Side-chain substitutions in a minibinder against a bacterial HEPN domain-containing protein

The target is a bacterial HEPN domain-containing protein.

Target sequence: MQEHERWINVAKEDLKVAKCLLPEELFSSVTYHCQQSAEKSLKGYLAFKKHEIIKTHDLTKLVGLCKFFDREFESIFSLAEQLNPFATRFRYPTEFDIPTQEDCEFAIKQSEKIMKFVLKKILETETSQMDIF

Starting binder sequence: SEEAERRYRAGKAALTRALDEDVGEMPNEELAQLLEEFSKAVEVDGIKASSAILFLEFFADDDVEDPEGKRLIAEFIEKIRRRAQ

The predicted pose of the binder on its target:
């Protein structure tokens, strides 16, 4: 199993956890795992491109790194930006930072979109690499 | 080379539709057609079986809710695995 496949598999696990926790109304955990899934998806793309994996939880920084390989990653910058706070923001109780069910449903969909985008780019890159000319 | 480019464009178009559209709402007949076109791209363009399987598992797990649609995808995954040995 290649390194990028390992990253994608653990990203899938985080997304499954988030979806399992939503009916339990564990909203802070749901959004946390959505951010983790997106983080690991982006690290999976960097591993696919043989880039060193930096230790960061900042999704916009990770998207920035991915853009050096493929400028179309700009299209998911806002998704990454909106998920970015969920790594830490809801770990401390505040009235203004409590996730709602709607926040969780949105975070799940955004995390799915980021993973789908990464998988799309891996497939497209492999297709381009088969130009034998 | 012209045939290879045509198959590449067709496969990329099928891949783009699968990635950009709501496959989960797609009728099973359209899904089967999309999977067949994607299979042709995988066969011609040399997309790694492992990469194709990762993508199709995402569809089955996260996009397609209809059990018959999930079974169609599972059949396609198995075809790719058999071809890859």
């Amino acid at each position: 199993m290649q390194e990028h496949e390992r990253w994608i598999n653990v990203a899938k696990e985080d997304l499954k956890v988030a979806k399992c926790l939503l009916p339990e109304e564990l909203f802070s955990s749901v959004t946390y795992h959505c951010q983790q899934s997106a983080e690991k998806s982006l690290k999976g793309y960097l591993a696919f491109k043989k880039h060193e994996i930096i230790k960061t939880h900042d999704l916009t920084k990770l998207v920035g790194l991915c853009k050096f390989f493929d400028r179309e990653f700009e299209s998911i910058f806002s998704l990454a930006e909106q998920l970015n706070p969920f790594a830490t923001r809801f770990r401390y109780p505040t009235e203004f930072d409590i996730p709602t069910q709607e926040d969780c449903e949105f975070a799940i969909k955004q995390s799915e979109k980021i993973m789908k985008f990464v998988l799309k780019k891996i497939l497209e890159t492999e297709t381009s690499q088969m130009d034998i000319f | 080379s012209e045939e290879a480019e045509r198959r590449y464009r067709a496969g990329k178009a099928a891949l783009t539709r699968a990635l950009d559209e709501d496959v989960g709402e797609m009728p099973n007949e359209e899904l089967a057609q999309l999977l067949e076109e994607f299979s042709k791209a995988v066969e011609v363009d040399g997309i790694k079986a492992s990469s194709a399987i990762l993508f199709l598992e995402f569809f089955a797990d996260d996009d397609v809710e209809d059990p018959e649609g999930k079974r169609l995808i599972a059949e396609f995954i198995e075809k790719i695995r058999r071809r890859a040995q």

All structures and binding effects described here are computed, not measured.

1. The first candidate makes D45L and G46K in the starting binder, the initial reference. D45, in helix 2, rests against target T127, and loop residue G46 grazes target M130. Predicted affinity rises sharply, and this becomes the reference. The new residues keep the same neighbors, while binder F38 replaces binder L15 against target L123 and binder E21 and F55 engage target K116. Leucine may tolerate partial burial better than a charged aspartate, though neither substitution is tested alone.

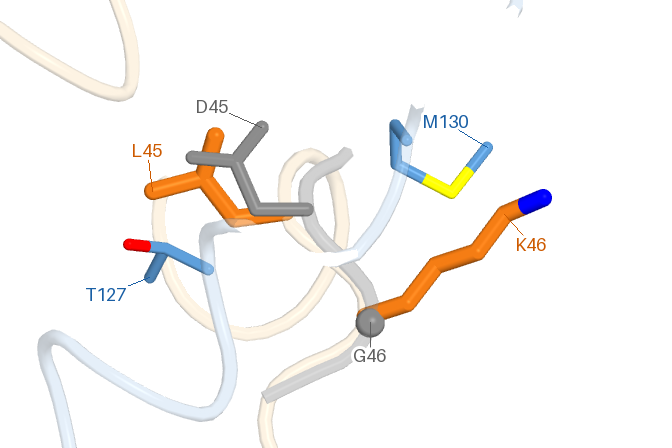
D45L and G46K near target T127 and M130, with old side chains gray, new ones orange and target residues blue. Each close-up shows one of several predicted models, with close polar atoms joined by dashes; only those that persist from model to model count as bonds in the text.

2. Next come L19V and E21W. In helix 1, L19 lies against target K120 and E124, while loop residue E21 has a backbone hydrogen bond to target K116. The candidate ranks lower. W21 keeps that bond, but V19 no longer reaches E124, and binder K48 loses its hydrogen bond to target E126. Valine may be too short, or tryptophan awkward in the loop.

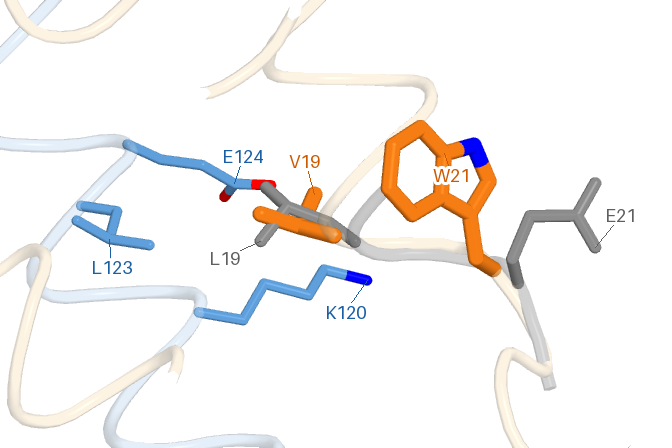
L19V and E21W with target K120, L123 and E124.

3. Y8M is paired with D61W. Y8, in helix 1, hydrogen-bonds to the backbone of target T127 and leans on target M130; D61, in helix 3, only brushes target K16 and K19. The predicted effect is negative. M8 still meets M130 but lacks the hydroxyl for the bond, and W61 finds no stable partner. Removing an acid near lysines may also cost something.

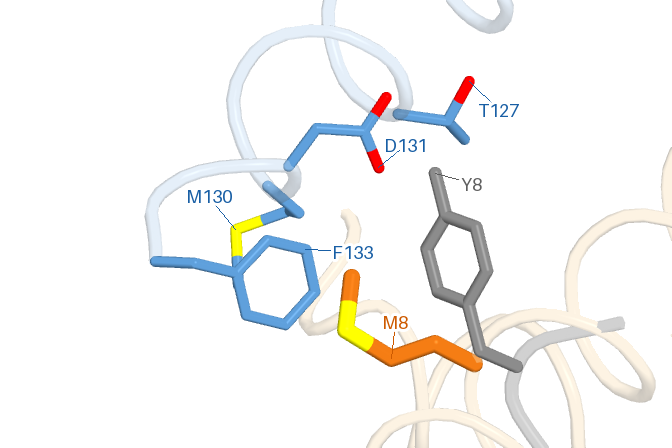
Y8M with target T127, M130, D131 and F133.

4. F58V and D63E both alter helix 3, where F58 covers target E112, M115, K116 and L119, and D63 forms a salt bridge with K116. Predicted affinity falls. E63 preserves the bridge, while V58 touches target K12, M115 and L119 but gives up E112 and K116. Valine probably leaves part of the ring's space unfilled.

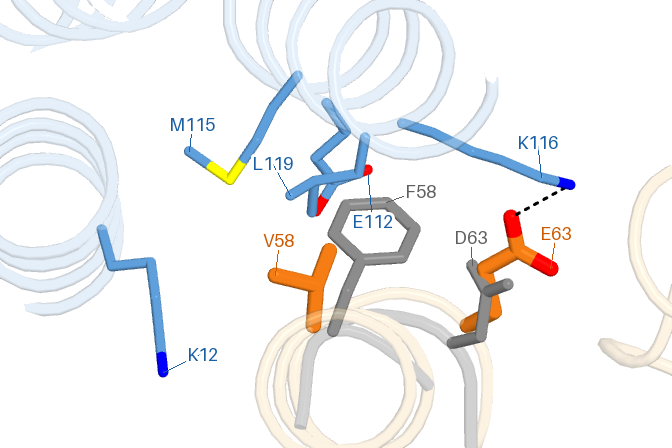
F58V and D63E with target K12, E112, M115, K116 and L119.

5. E21Y and I47Y put tyrosines at two loop positions. E21 bonds through its backbone to target K116, and I47 sits against target T127. This candidate ranks far lower. No reliable bound arrangement is predicted, so there are no contacts to explain the result.

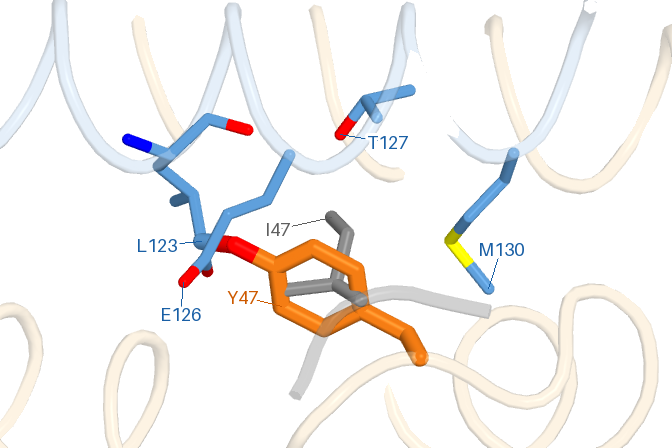
I47Y with target L123, E126, T127 and M130.

6. D62F is a single substitution in helix 3. The aspartate forms a salt bridge with target K19 but also lies against the like-charged target E112. The change is computed to be favorable and enters the reference. F62 spreads across target K12, L15, K16, K19, E112 and M115, and binder D61 gains a salt bridge with K16. The ring likely relieves charge repulsion while covering a nonpolar surface, to which the long carbon stems of the lysines contribute.

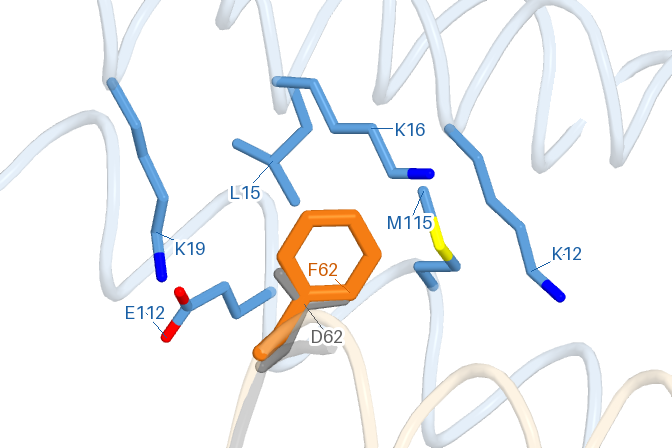
D62F with target K12, L15, K16, K19, E112 and M115.

7. K46G restores the loop glycine, alongside F59L in helix 3. Both old residues are peripheral, with K46 skimming target E126 and S128, and F59 skimming target K116. The candidate ranks higher and becomes the reference. G46 has no lasting contact and L59 stays marginal, so direct contacts explain little. Elsewhere, binder L19 gains a backbone hydrogen bond to target K120 and binder D63 bridges to K116, perhaps reflecting a small shift in fit.

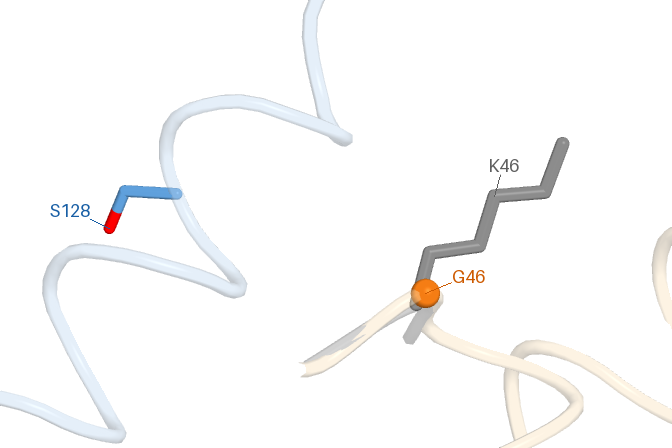
K46G with target S128.

8. F58E and D63M replace the helix 3 ring lying over target E112, M115, K116 and L119, and the acid paired with K116. The predicted effect is strongly negative. E58 still reaches M115, K116 and L119, but M63 makes only glancing contact. Placing a carboxylate against methionine and leucine is probably costly, and the lost salt bridge may compound it.

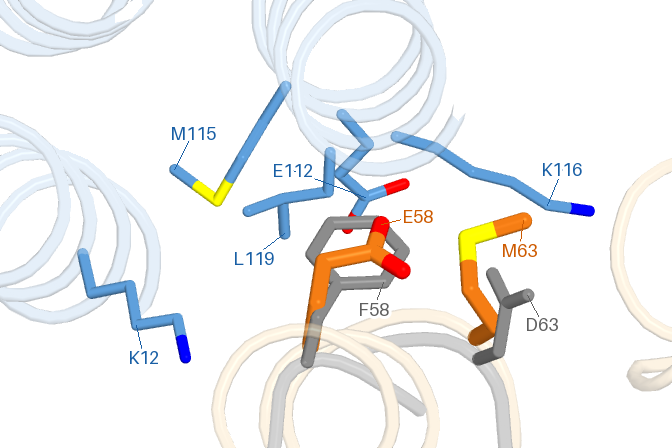
F58E and D63M with target K12, E112, M115, K116 and L119.

9. F58G and F62Y change neighboring rings on helix 3. F58 covers the patch around target M115 and L119, and F62 meets target K12, L15, K16, K19 and E112. Predicted affinity falls steeply. G58 hardly reaches L119, and Y62 settles on target L15, E112, M115 and K116. Glycine removes packing and tends to destabilize helices, which makes it the likelier cause, although the tyrosine's share is unknown.

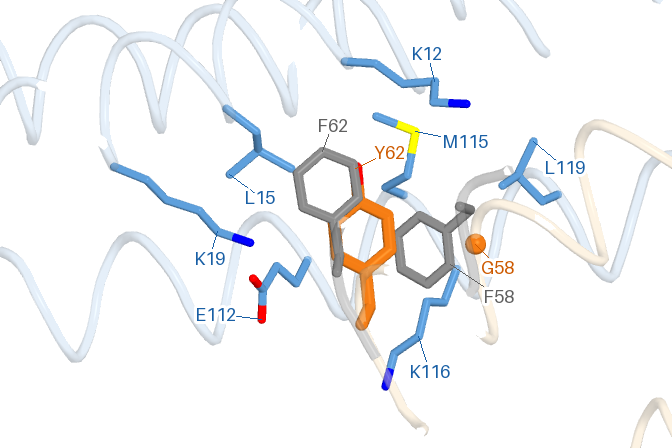
F58G and F62Y with target K12, L15, K19, E112, M115, K116 and L119.

10. S51N and F55L lie earlier in helix 3, where S51 hydrogen-bonds to target E126 and F55 contacts target K116 and L123. The candidate ranks about level, and the reference stays. N51 bonds to target H4 and E126 and touches target I122, while L55 retains only L123. Binder L15 gains contact with L123, but binder L19 loses its bond to target K120, so gains and losses may cancel.

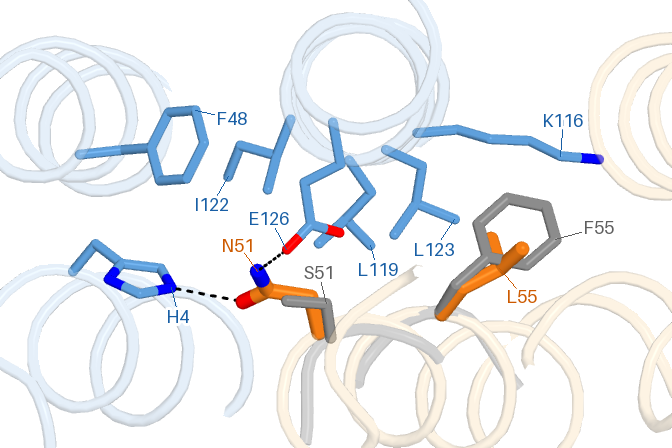
S51N and F55L with target H4, F48, K116, L119, I122, L123 and E126.

11. K48N changes a loop lysine that rests on target E126 and hydrogen-bonds to it through the backbone. Predicted affinity is essentially unchanged, and the substitution is not kept. N48 loses the packing but holds the bond, suggesting that the backbone matters more here than the positive charge.

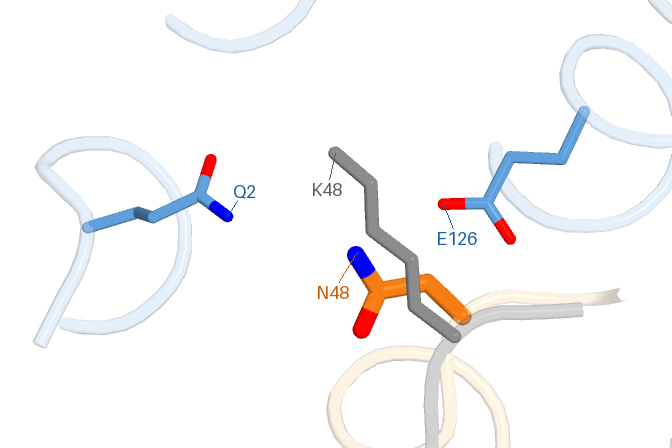
K48N with target Q2 and E126.

12. Y8H comes with F58Q. In the current reference, Y8 only skirts target T127, M130 and D131, whereas F58 presses on target E112, M115, K116 and L119. The pair is computed to be unfavorable. H8 remains peripheral, and Q58 keeps the ring's partners except E112. A polar amide is presumably a poorer match for M115 and L119, even though it reaches them.

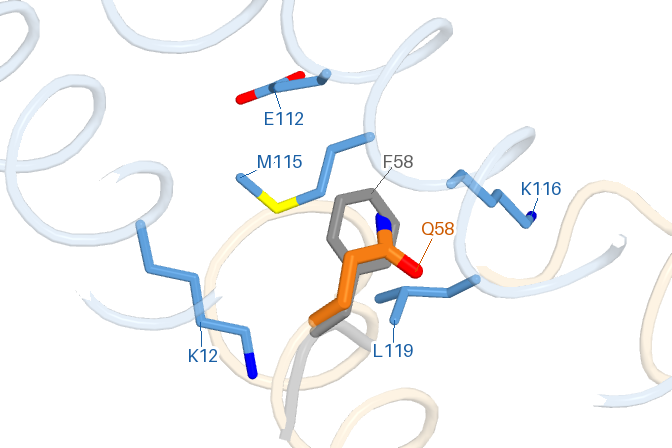
F58Q with target K12, E112, M115, K116 and L119.

13. I47Y and K48H alter adjacent loop residues, which contact target T127 and E126 respectively. The candidate ranks much lower. Y47 moves onto target M130, and H48 touches E126 and M130 without the backbone hydrogen bond. The rings may displace the loop. Both candidates containing I47Y fare very poorly, which casts suspicion on it without isolating it.

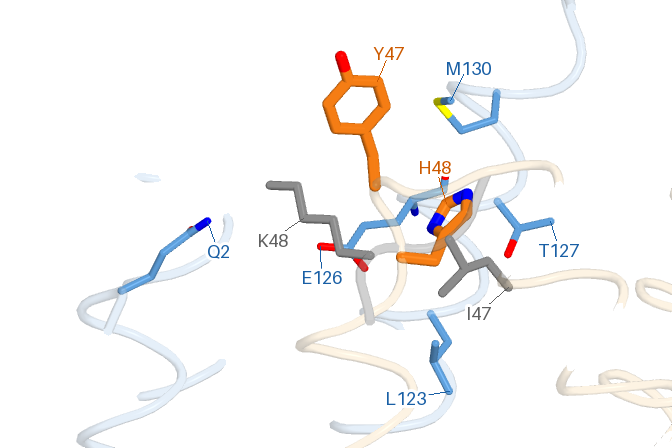
I47Y and K48H with target Q2, L123, E126, T127 and M130.

14. K48L and S51F replace the loop and helix 3 residues that hydrogen-bond to target E126. Predicted affinity falls markedly. F51 lies against target H4, F48, I122 and E126, and L48 makes little contact, with neither bonding to E126. The added packing apparently cannot pay for covering a carboxylate while removing its polar partners.

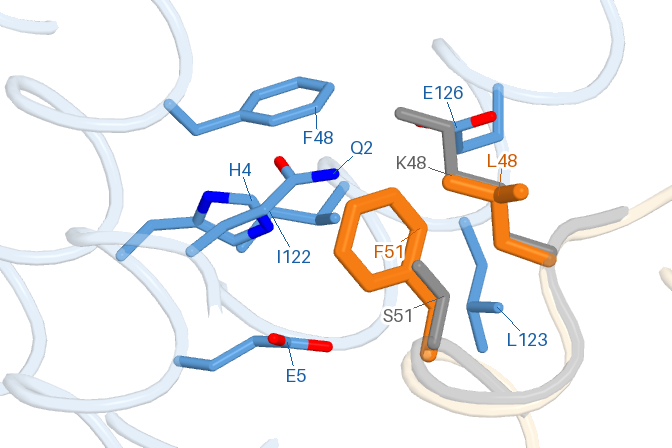
K48L and S51F with target Q2, H4, E5, F48, I122, L123 and E126.

15. L54R and F62E are both in helix 3. L54 nestles against target E5, I8 and L119, with a backbone hydrogen bond to target K12, and F62 covers the surface around target L15. The combination is computed to be highly unfavorable. R54 adds a salt bridge to E5 and a hydrogen bond to target N9. E62 pairs with target K19 but sits near target E112, and binder D61 loses target K16. Renewed repulsion and lost ring packing probably outweigh the new polar contacts.

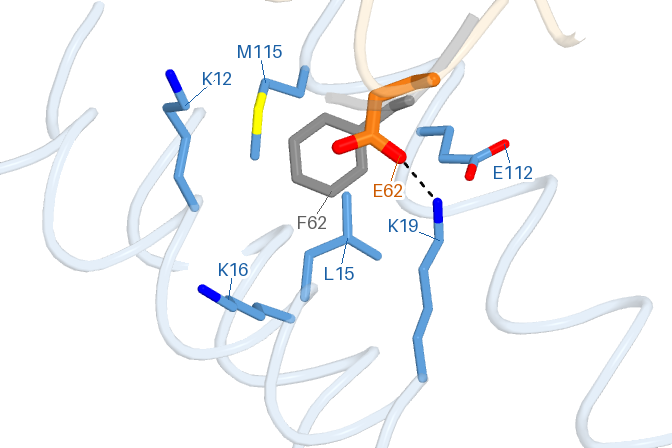
F62E with target K12, L15, K16, K19, E112 and M115.

16. S50K and L54Y follow, near the start of helix 3. S50 hydrogen-bonds to target E5, and L54 touches target E5, I8 and L119. The candidate ranks far below the reference. K50 forms a salt bridge with E5, while Y54 bonds to target N9 but leaves I8 and L119. Trading that nonpolar contact for polar ones, which compete with water, may be the problem.

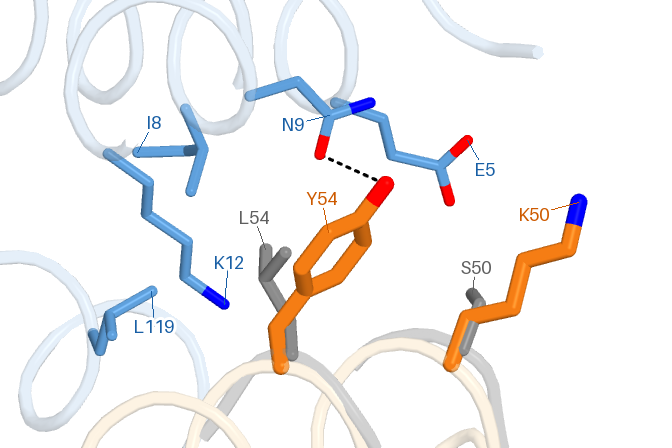
S50K and L54Y with target E5, I8, N9, K12 and L119.

17. Y8R and F58R replace the helix 1 tyrosine loosely adjoining target T127, M130 and D131, and the helix 3 ring over target M115 and L119. The predicted effect is large and negative. R8 just grazes D131. R58 keeps much of the packing and bonds to the backbone of target E112, but its charge is likely unwelcome on a nonpolar patch beside target K116.

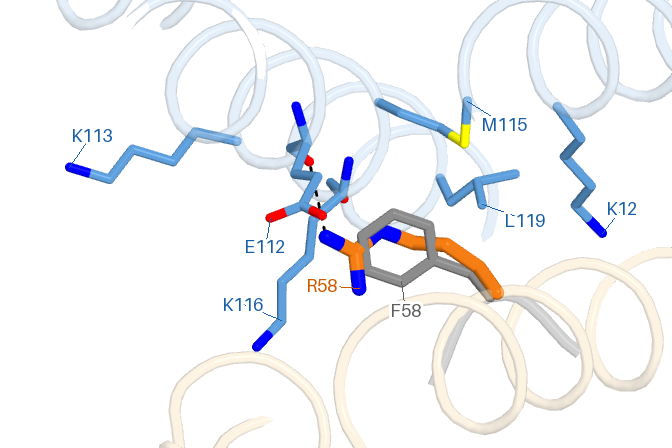
F58R with target K12, E112, K113, M115, K116 and L119.

18. F55L and D63E are now combined in helix 3. F55 lies against target K116 and L123, and D63 pairs with K116. Predicted affinity rises, giving a new reference. L55 keeps L123, which binder L15 also reaches, and E63 adds packing to the salt bridge. Binder A18 and L19 gain backbone hydrogen bonds to K116. The smaller leucine and longer acid may let that lysine settle better, but each appeared earlier only with another partner, so neither earns sole credit.

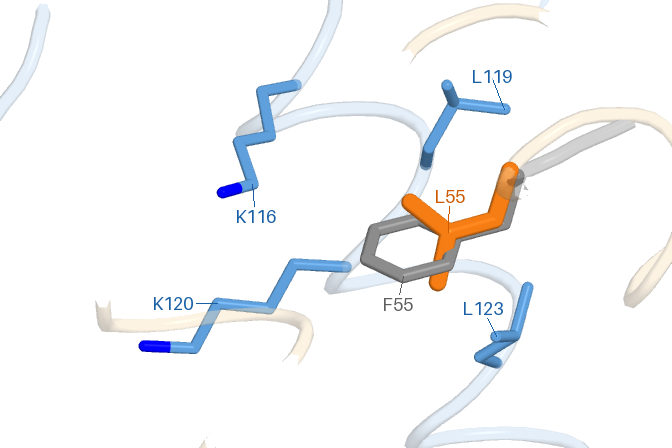
F55L with target K116, L119, K120 and L123.

19. L19Q and E21K alter the end of helix 1 and the following loop. Both old residues bond through their backbones to target K116, and L19 leans on target K120. The candidate ranks much lower. Those contacts persist and Q19 adds a bond to the backbone of K120, but binder A18 loses its bond to K116. The contacts hardly explain so large a drop; swapping an acid for a base near target lysines may contribute.

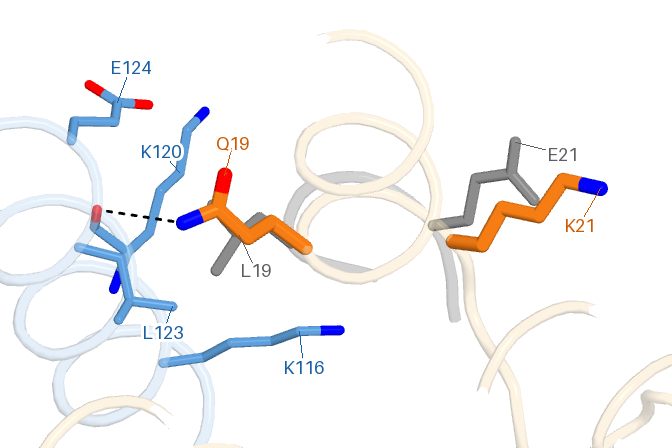
L19Q and E21K with target K116, K120, L123 and E124.

The best design overall is candidate 18, which carries D45L, F55L, F59L, D62F and D63E. It ranks far higher than the start, and its interface is predicted with confidence.

Final binder sequence: SEEAERRYRAGKAALTRALDEDVGEMPNEELAQLLEEFSKAVEVLGIKASSAILLLEFLADFEVEDPEGKRLIAEFIEKIRRRAQ

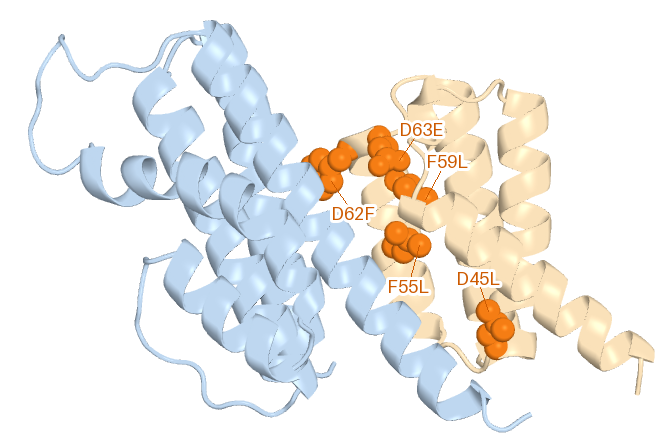
The final complex, with the target pale blue, the binder pale orange and side chains that differ from the start as orange spheres.

Against this target, the predictions favor a nonpolar face on binder helix 3. That means leucine at 54 for target I8 and L119, a hydrophobic residue at 55 for target L123, phenylalanine at 58 for target M115 and L119, and phenylalanine at 62 for target L15 and the surrounding lysine stems. Position 62 has the cleanest evidence, and every candidate replacing F58 ranks lower, though always with a second substitution. Aliphatic residues at binder 19, 45 and 47 appear to suit target K120 and T127.

Around that face, the favored design places acids at binder 20, 57, 61 and 63, opposite target K120, K12, K16 and K116 respectively. It keeps small polar residues at 50 and 51 for target E5 and E126, and backbone hydrogen bonds from binder 18, 19 and 21 to K116 and from binder 48 to E126. The predictions argue against small, polar or charged residues at 58 and an acid at 62. More tentatively, they disfavor bulky rings at 47, 51 and 54, and a positive charge at 21. An extra hydrogen bond or salt bridge is not expected to help when it comes at the cost of nonpolar packing.